Engineer: The target is beta-hydroxyacyl-ACP dehydratase from Betaproteobacteria: MTRISFTFEADHPAFAGHFPGRPIVPGVQLLDRVEKIAEFECGPCELKVAKFLSPAGPGELLDLEYSVEDGLLSFEIRCGDRRIATGRFSSRTS

The starting antibody Fv, numbered sequentially along its heavy (H:) and light (L:) chains, is: VH: QVQLVQSGAELKKPGSSVKVSCKASGYTSTDYQLNWVKQAPGQGLEWIGRIHFRNGATHYNQDFKDKATLTVDKSTNTAYMELSSLRSEDTAVYYCARATYFKISDWGQGTLVTVSS VL: DIQMTQSPSTLSASVGDRVTITCKASENIEIFLSWYQQKPGKAPKLLIYGASKLETGVPSRFSGSGSGTDFTLTISSLQPDDFATYYCGQLMGKNYTFGQGTKVEVK

This is the structural model for those sequences.
Amino acid sequence: MTRISFTFEADHPAFAGHFPGRPIVPGVQLLDRVEKIAEFECGPCELKVAKFLSPAGPGELLDLEYSVEDGLLSFEIRCGDRRIATGRFSSRTS
Amino acid sequence: QVQLVQSGAELKKPGSSVKVSCKASGYTSTDYQLNWVKQAPGQGLEWIGRIHFRNGATHYNQDFKDKATLTVDKSTNTAYMELSSLRSEDTAVYYCARATYFKISDWGQGTLVTVSS
Amino acid sequence: DIQMTQSPSTLSASVGDRVTITCKASENIEIFLSWYQQKPGKAPKLLIYGASKLETGVPSRFSGSGSGTDFTLTISSLQPDDFATYYCGQLMGKNYTFGQGTKVEVK
């Protein structure tokens, strides 16, 4: 299991249009970061499931935890005790 | 209790080749990258390349693309590095190491390759 | 290639000292930096990854900080087991590269 922290800074392009006065990190941006990890670990992969449990805002410290077993990457993103997203990526070549 | 166990020391003549093995054990997944790292006597660490154990995909340091060839044998959980056209500057300890996206963590014990006429 | 420059090259210290080693990357590597310890005749051992994450089983006196280009390894109170050579390494570029090493030796 691997644990890593990251943030989206307030001036990140992802906040444009999501939502004036209440910026949130789009779910696709969270998934894009995890997908790069999954492609490195598992090779070509596809998203099997994603749940977006609460929004993430600019400057918040996000903790990513993930594990890899036999072509399956499982992940969770948290901000402190707040669960942000969970999901799984699966290798296309089994 | 993961382990990488490398083959023993080699004494080789210039112009020959050598194949170093790295046997992996204790891993529950076959999805990992094995890296190879050179350390010449009294020197620092130099990355050679990596190979994905499951799919065999390789990435080489350009300085080693004509020197090193990385392969895997999934049936024995063993990775191999072959060094060709050996020269005296190839004398070094060679390490295999497991890598993930963020870290290189598990290192083999090293294999000394000595090239001497 | 991303060049990694460590300082100092050699450091003399006593047990109990606070030791600081720095590593500078020639370009932004975000958090893709690790610290390794190596003793003579032994393989490198991972201490810190992701710039600041302590590897399992590594004593809490080791810590890492920084992001971007400037990184620091700190040993809060040097122990006899800590006399070794330390390397930083980056995992962001196409080629992984290491600093030249910092030898921590008995004063």

Analyst: Every structure and binding outcome here is predicted, not measured.

Engineer: What happens with R to S at position H:50 and F to R at H:102?

Analyst: Predicted affinity falls sharply, and no reliable pose emerges. H:R50 lay against target F40, and H:F102 against target I4, I37 and Y66. Putting a charge into that hydrophobic patch is probably costly, though either substitution could be responsible.

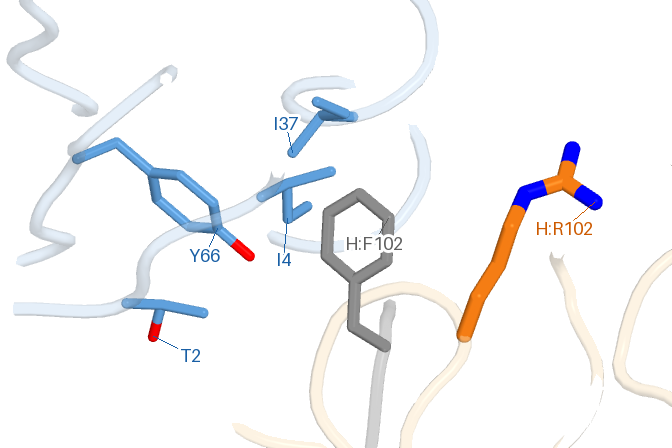
F to R at H:102 near target I4, I37 and Y66, with the old side chain gray, the new one orange and target residues blue. These views use one predicted model apiece and draw its polar contacts as dashes; the text follows the consensus of the predictions, so the two can differ.

Engineer: How about S to L at H:29 with Y to H at L:96?

Analyst: This is a much poorer predicted binder, with no dependable placement. H:S29 hydrogen-bonded to the backbone of target D70, which a leucine side chain cannot do. L:Y96 only grazed target F40.

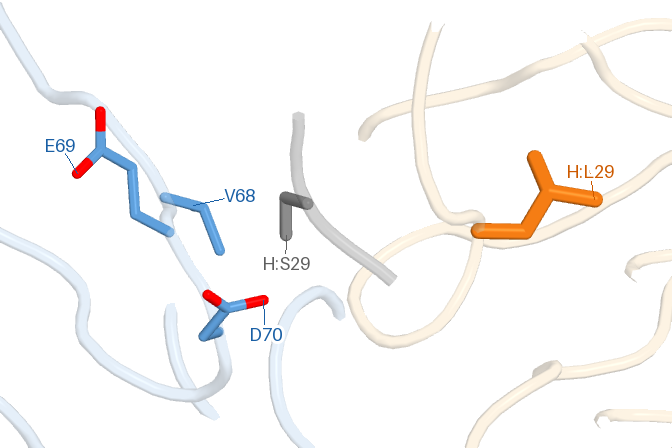
S to L at H:29, overlaid on the earlier pose, near target V68, E69 and D70.

Engineer: And R to P at H:54, G to N at L:50 and K to F at L:53?

Analyst: Predicted affinity drops steeply, and the pose is uncertain. H:R54 rested on target D70, L:G50 brushed target I4, and L:K53 touched I4 while hydrogen-bonding to target S5. Phenylalanine cannot keep that side-chain bond, and proline may distort its loop. The starting design remains the incumbent.

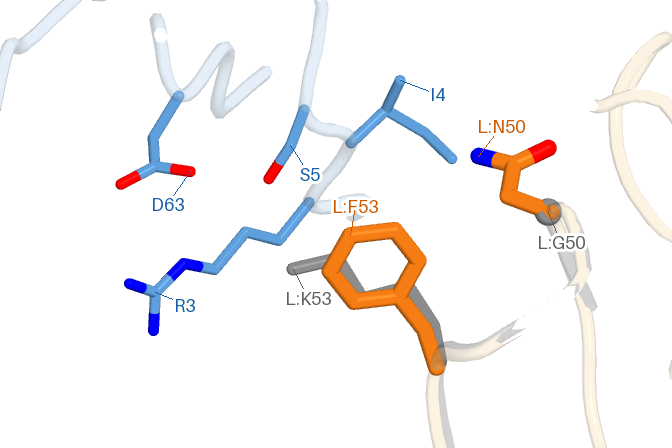
K to F at L:53 and G to N at L:50, overlaid on the earlier pose, near target R3, I4 and S5.

Engineer: What about H to Y at H:52 and M to W at L:92?

Analyst: Predicted affinity rises, and this candidate becomes the incumbent. H:H52 hydrogen-bonded to the backbone of target E41. The tyrosine instead bonds to the backbone of target E39 and F40 and lies against F40, C42 and G43. L:M92 had no stable contact, whereas tryptophan covers target R33 and K36, with a backbone hydrogen bond to K36. L:F32 and L:Y96 also settle against target I4 and F40, respectively. Both larger rings plausibly help by covering more surface.

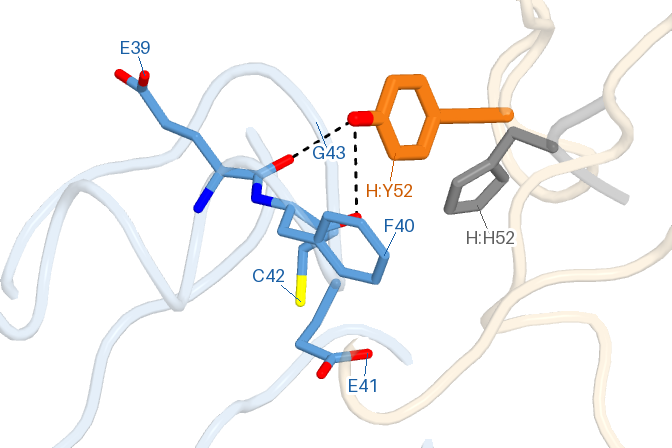
H to Y at H:52 beside target E39, F40, C42 and G43.

Engineer: On that incumbent, what do D to R at H:31 and Y to F at H:101 do?

Analyst: They give a far poorer predicted binder without a trustworthy pose. H:D31 sits near the like charge of target D70, so arginine might seem attractive, but the aspartate also hydrogen-bonds to the backbone of target D70 and G71. Those bonds may outweigh the repulsion. H:Y101, which lay against target T2 and Y66, loses its hydroxyl too, so the cause is unresolved.

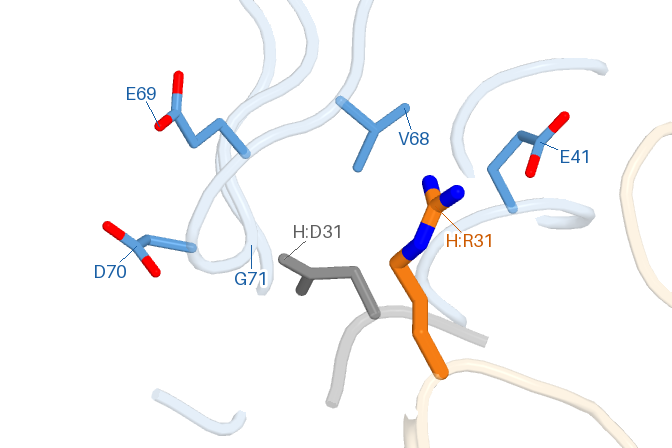
D to R at H:31 near target V68, D70 and G71.

Engineer: Next, Y to E at H:52 with N to S at H:55?

Analyst: Predicted affinity falls a long way, leaving no convincing pose. H:N55 only skimmed target C42, S91 and R92, so H:52 is the likelier cause. Glutamate removes the ring and brings negative charge toward target E39 and E41.

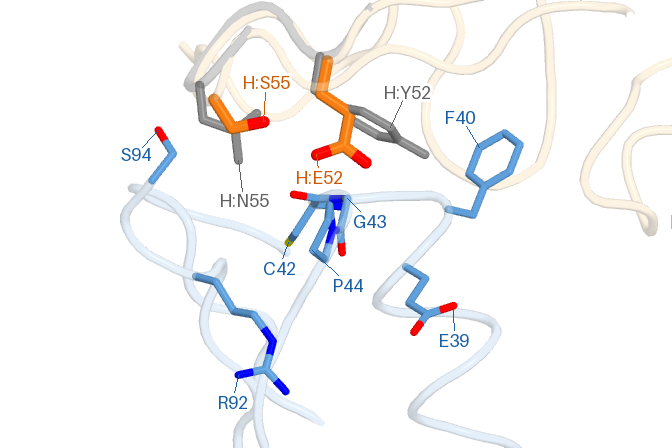
Y to E at H:52 and N to S at H:55, overlaid on the earlier pose, near target E39, F40, C42 and R92.

Engineer: Take D to W at H:31, R to K at H:54 and T to E at H:100.

Analyst: That candidate is a poorer predicted binder. Tryptophan touches target C42, D70, G71 and S91 but loses the aspartate's hydrogen bonds. Lysine forms a salt bridge with target D70, replacing arginine's bond to that backbone and its contact with G71. H:100 stays marginal. The new contacts apparently do not repay the lost bonds.

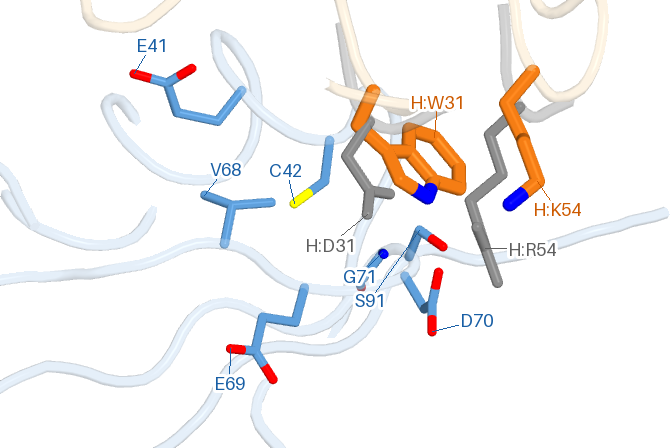
D to W at H:31 and R to K at H:54 near target C42, D70, G71 and S91.

Engineer: What follows from R to G at H:54 and F to Y at L:32?

Analyst: Predicted affinity falls. Glycine gives up the hold on target D70 and G71, and L:Y32 only grazes target I4, where phenylalanine packed. H:Y52 also loses its bond to target F40. New contacts from H:N55 to target C42 and H:A99 to F40 seem not to compensate.

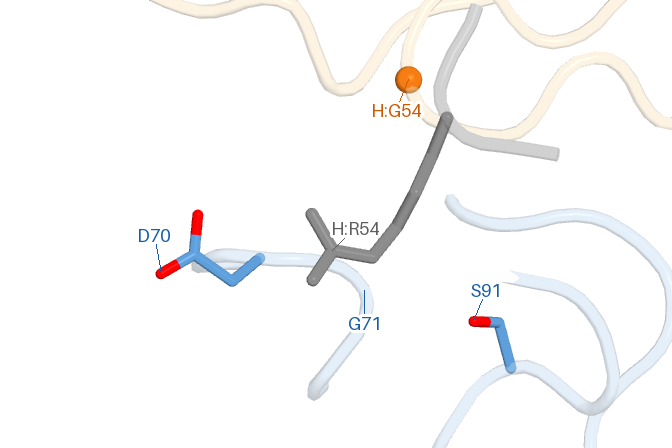
R to G at H:54 near target D70, G71 and S91.

Engineer: And Y to K at H:52 with F to I at H:102?

Analyst: The result is a much poorer predicted binder whose placement is unclear. Both rings lay against target F40, with H:F102 also covering I4 and I37. Lysine could complement the nearby acids and isoleucine stays hydrophobic, which suggests that ring shape matters in at least one position.

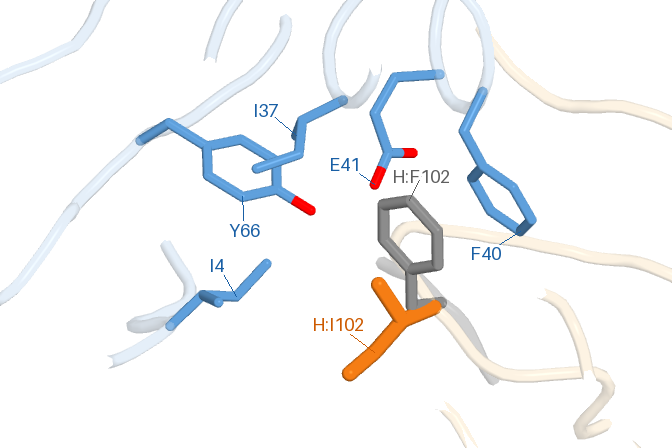
F to I at H:102, overlaid on the earlier pose, near target I4, I37 and F40.

Engineer: Consider Y to F at H:32, F to W at L:32 and Y to R at L:96.

Analyst: Predicted affinity falls heavily. H:32 still just brushes target E41, tryptophan adds target I37 to the I4 contact, and arginine lies on target F40 as tyrosine did. Despite gains at target S91 and R33, H:Q33 stops packing against F40. A charge beside F40 may be unfavorable, but the contacts hardly explain so large a drop.

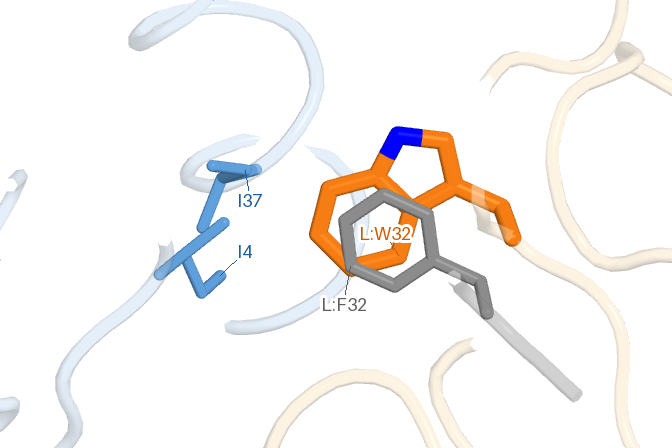
F to W at L:32 beside target I4 and I37.

Engineer: What about Y to M at H:52, E to P at L:30 and Y to F at L:96?

Analyst: It is a far poorer predicted binder, in a different pose. H:52 and L:96 lose steady contact with the target, and L:30 trades a salt bridge with target R33 for contact with I4. Losing the H:Y52 hydrogen bonds may unseat the binder, though the effects are not separable.

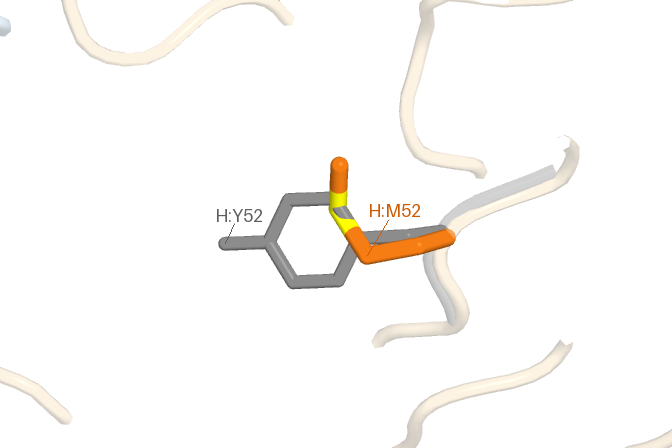
Y to M at H:52, with the old binder overlaid on the new pose and no target residue close enough to draw.

Engineer: How do N to Y at H:55 and Y to W at H:101 fare?

Analyst: Predicted affinity declines. H:Y55 now rests on target S91, and H:W101 keeps the contacts with target T2 and Y66 and the backbone bond to E41. However, H:Y52 lets go of target F40, and H:R54 of G71. The added bulk may displace those residues.

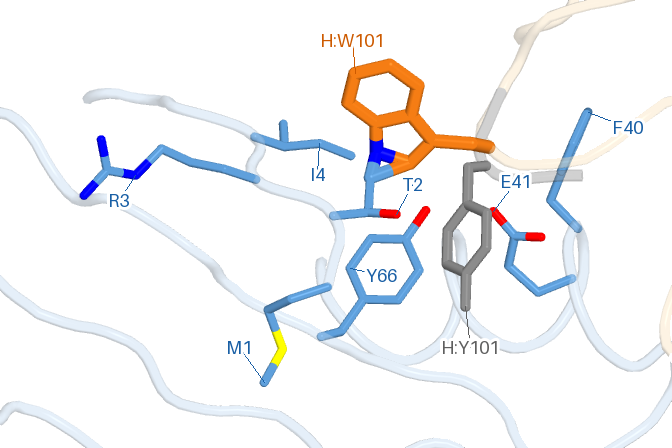
Y to W at H:101 near target T2, E41 and Y66.

Engineer: And R to Y at H:54 with N to D at H:55?

Analyst: Predicted affinity falls markedly. Tyrosine still lies against target D70 and G71 but lacks arginine's hydrogen bond. H:D55 scarcely reaches target S91, and H:D31 no longer packs against D70. Removing a positive charge and adding a negative one probably suits this acidic loop badly.

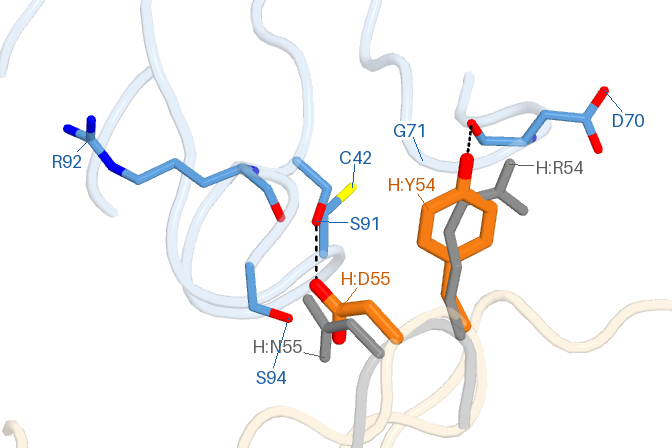
R to Y at H:54 and N to D at H:55 near target D70, G71 and S91.

Engineer: What of Y to F at H:32, T to S at H:100 and F to I at L:32?

Analyst: This is a better predicted binder and the new incumbent. H:32 loses its faint contact with target E41, H:100 still skims F40 and E41, and L:32 loosens on target I4. H:Y52 gains packing against E41. Smaller side chains may let the interface settle, but the contacts say little. H:F32 also appeared in a much poorer candidate, so it earns no separate credit.

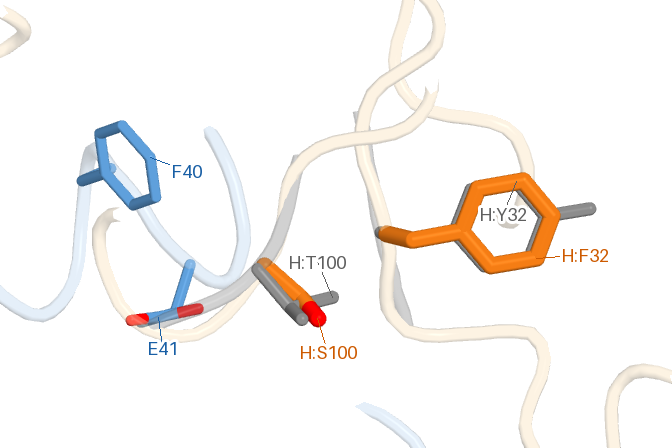
T to S at H:100 and Y to F at H:32 near target F40 and E41.

Engineer: From there, E to L at L:30 and I to T at L:31?

Analyst: Predicted affinity rises, and both substitutions are kept. Leucine gives up the salt bridge with target R33 but lies against R33 and F6, while L:W92 gains target I37. L:31 makes no stable contact either way. Hydrophobic packing may be worth more here than the charge pair.

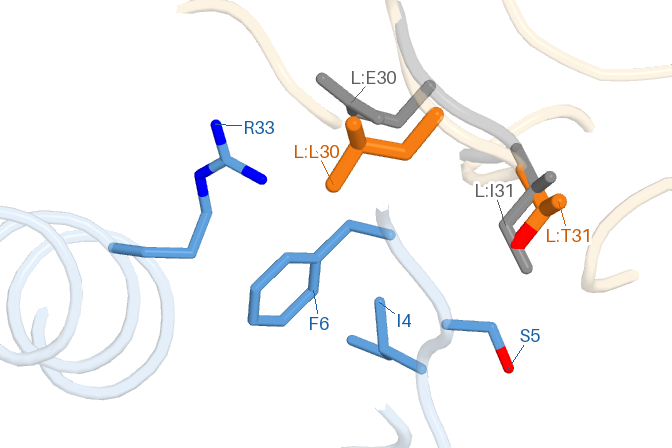
E to L at L:30 and I to T at L:31 near target I4, F6 and R33.

Engineer: Which design is best overall?

Analyst: That last candidate, a far better predicted binder than the start, with a confidently modelled interface. It carries H:F32, H:Y52, H:S100, L:L30, L:T31, L:I32 and L:W92: VH: QVQLVQSGAELKKPGSSVKVSCKASGYTSTDFQLNWVKQAPGQGLEWIGRIYFRNGATHYNQDFKDKATLTVDKSTNTAYMELSSLRSEDTAVYYCARASYFKISDWGQGTLVTVSS VL: DIQMTQSPSTLSASVGDRVTITCKASENILTILSWYQQKPGKAPKLLIYGASKLETGVPSRFSGSGSGTDFTLTISSLQPDDFATYYCGQLWGKNYTFGQGTKVEVK

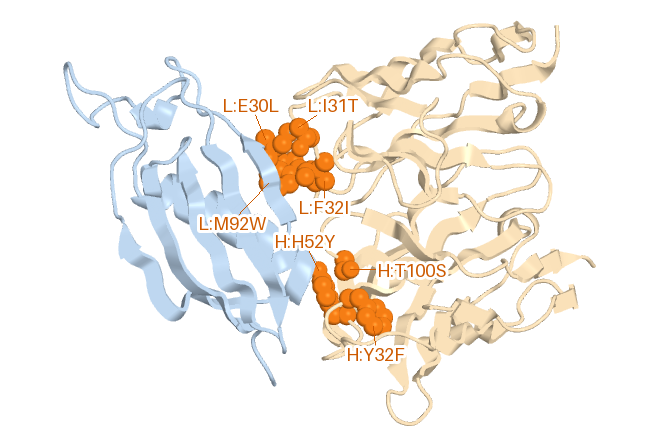
The final complex, with the target pale blue, the binder pale orange and side chains that differ from the start as orange spheres.

Engineer: What does this target want from a binder?

Analyst: The predictions favor aromatic and hydrophobic cover around target I4, I37 and F40, centered on H:F102 and supported by L:I32, L:L91 and L:Y96. They favor tyrosine at H:52 and glutamine at H:33 for bonding to the backbone around target F40, and tyrosine at H:101 against target T2 and Y66 to V68. Aspartate at H:31 and arginine at H:54 hold the target's D70 loop, while tryptophan at L:92 and leucine at L:30 cover the helix at R33.

Since substitutions always came in groups, individual preferences are inferences. The predictions argue against new charges beside target F40, losing the rings at H:52 or H:102, extra bulk at H:55 or H:101, and trading away hydrogen bonds to the D70 loop.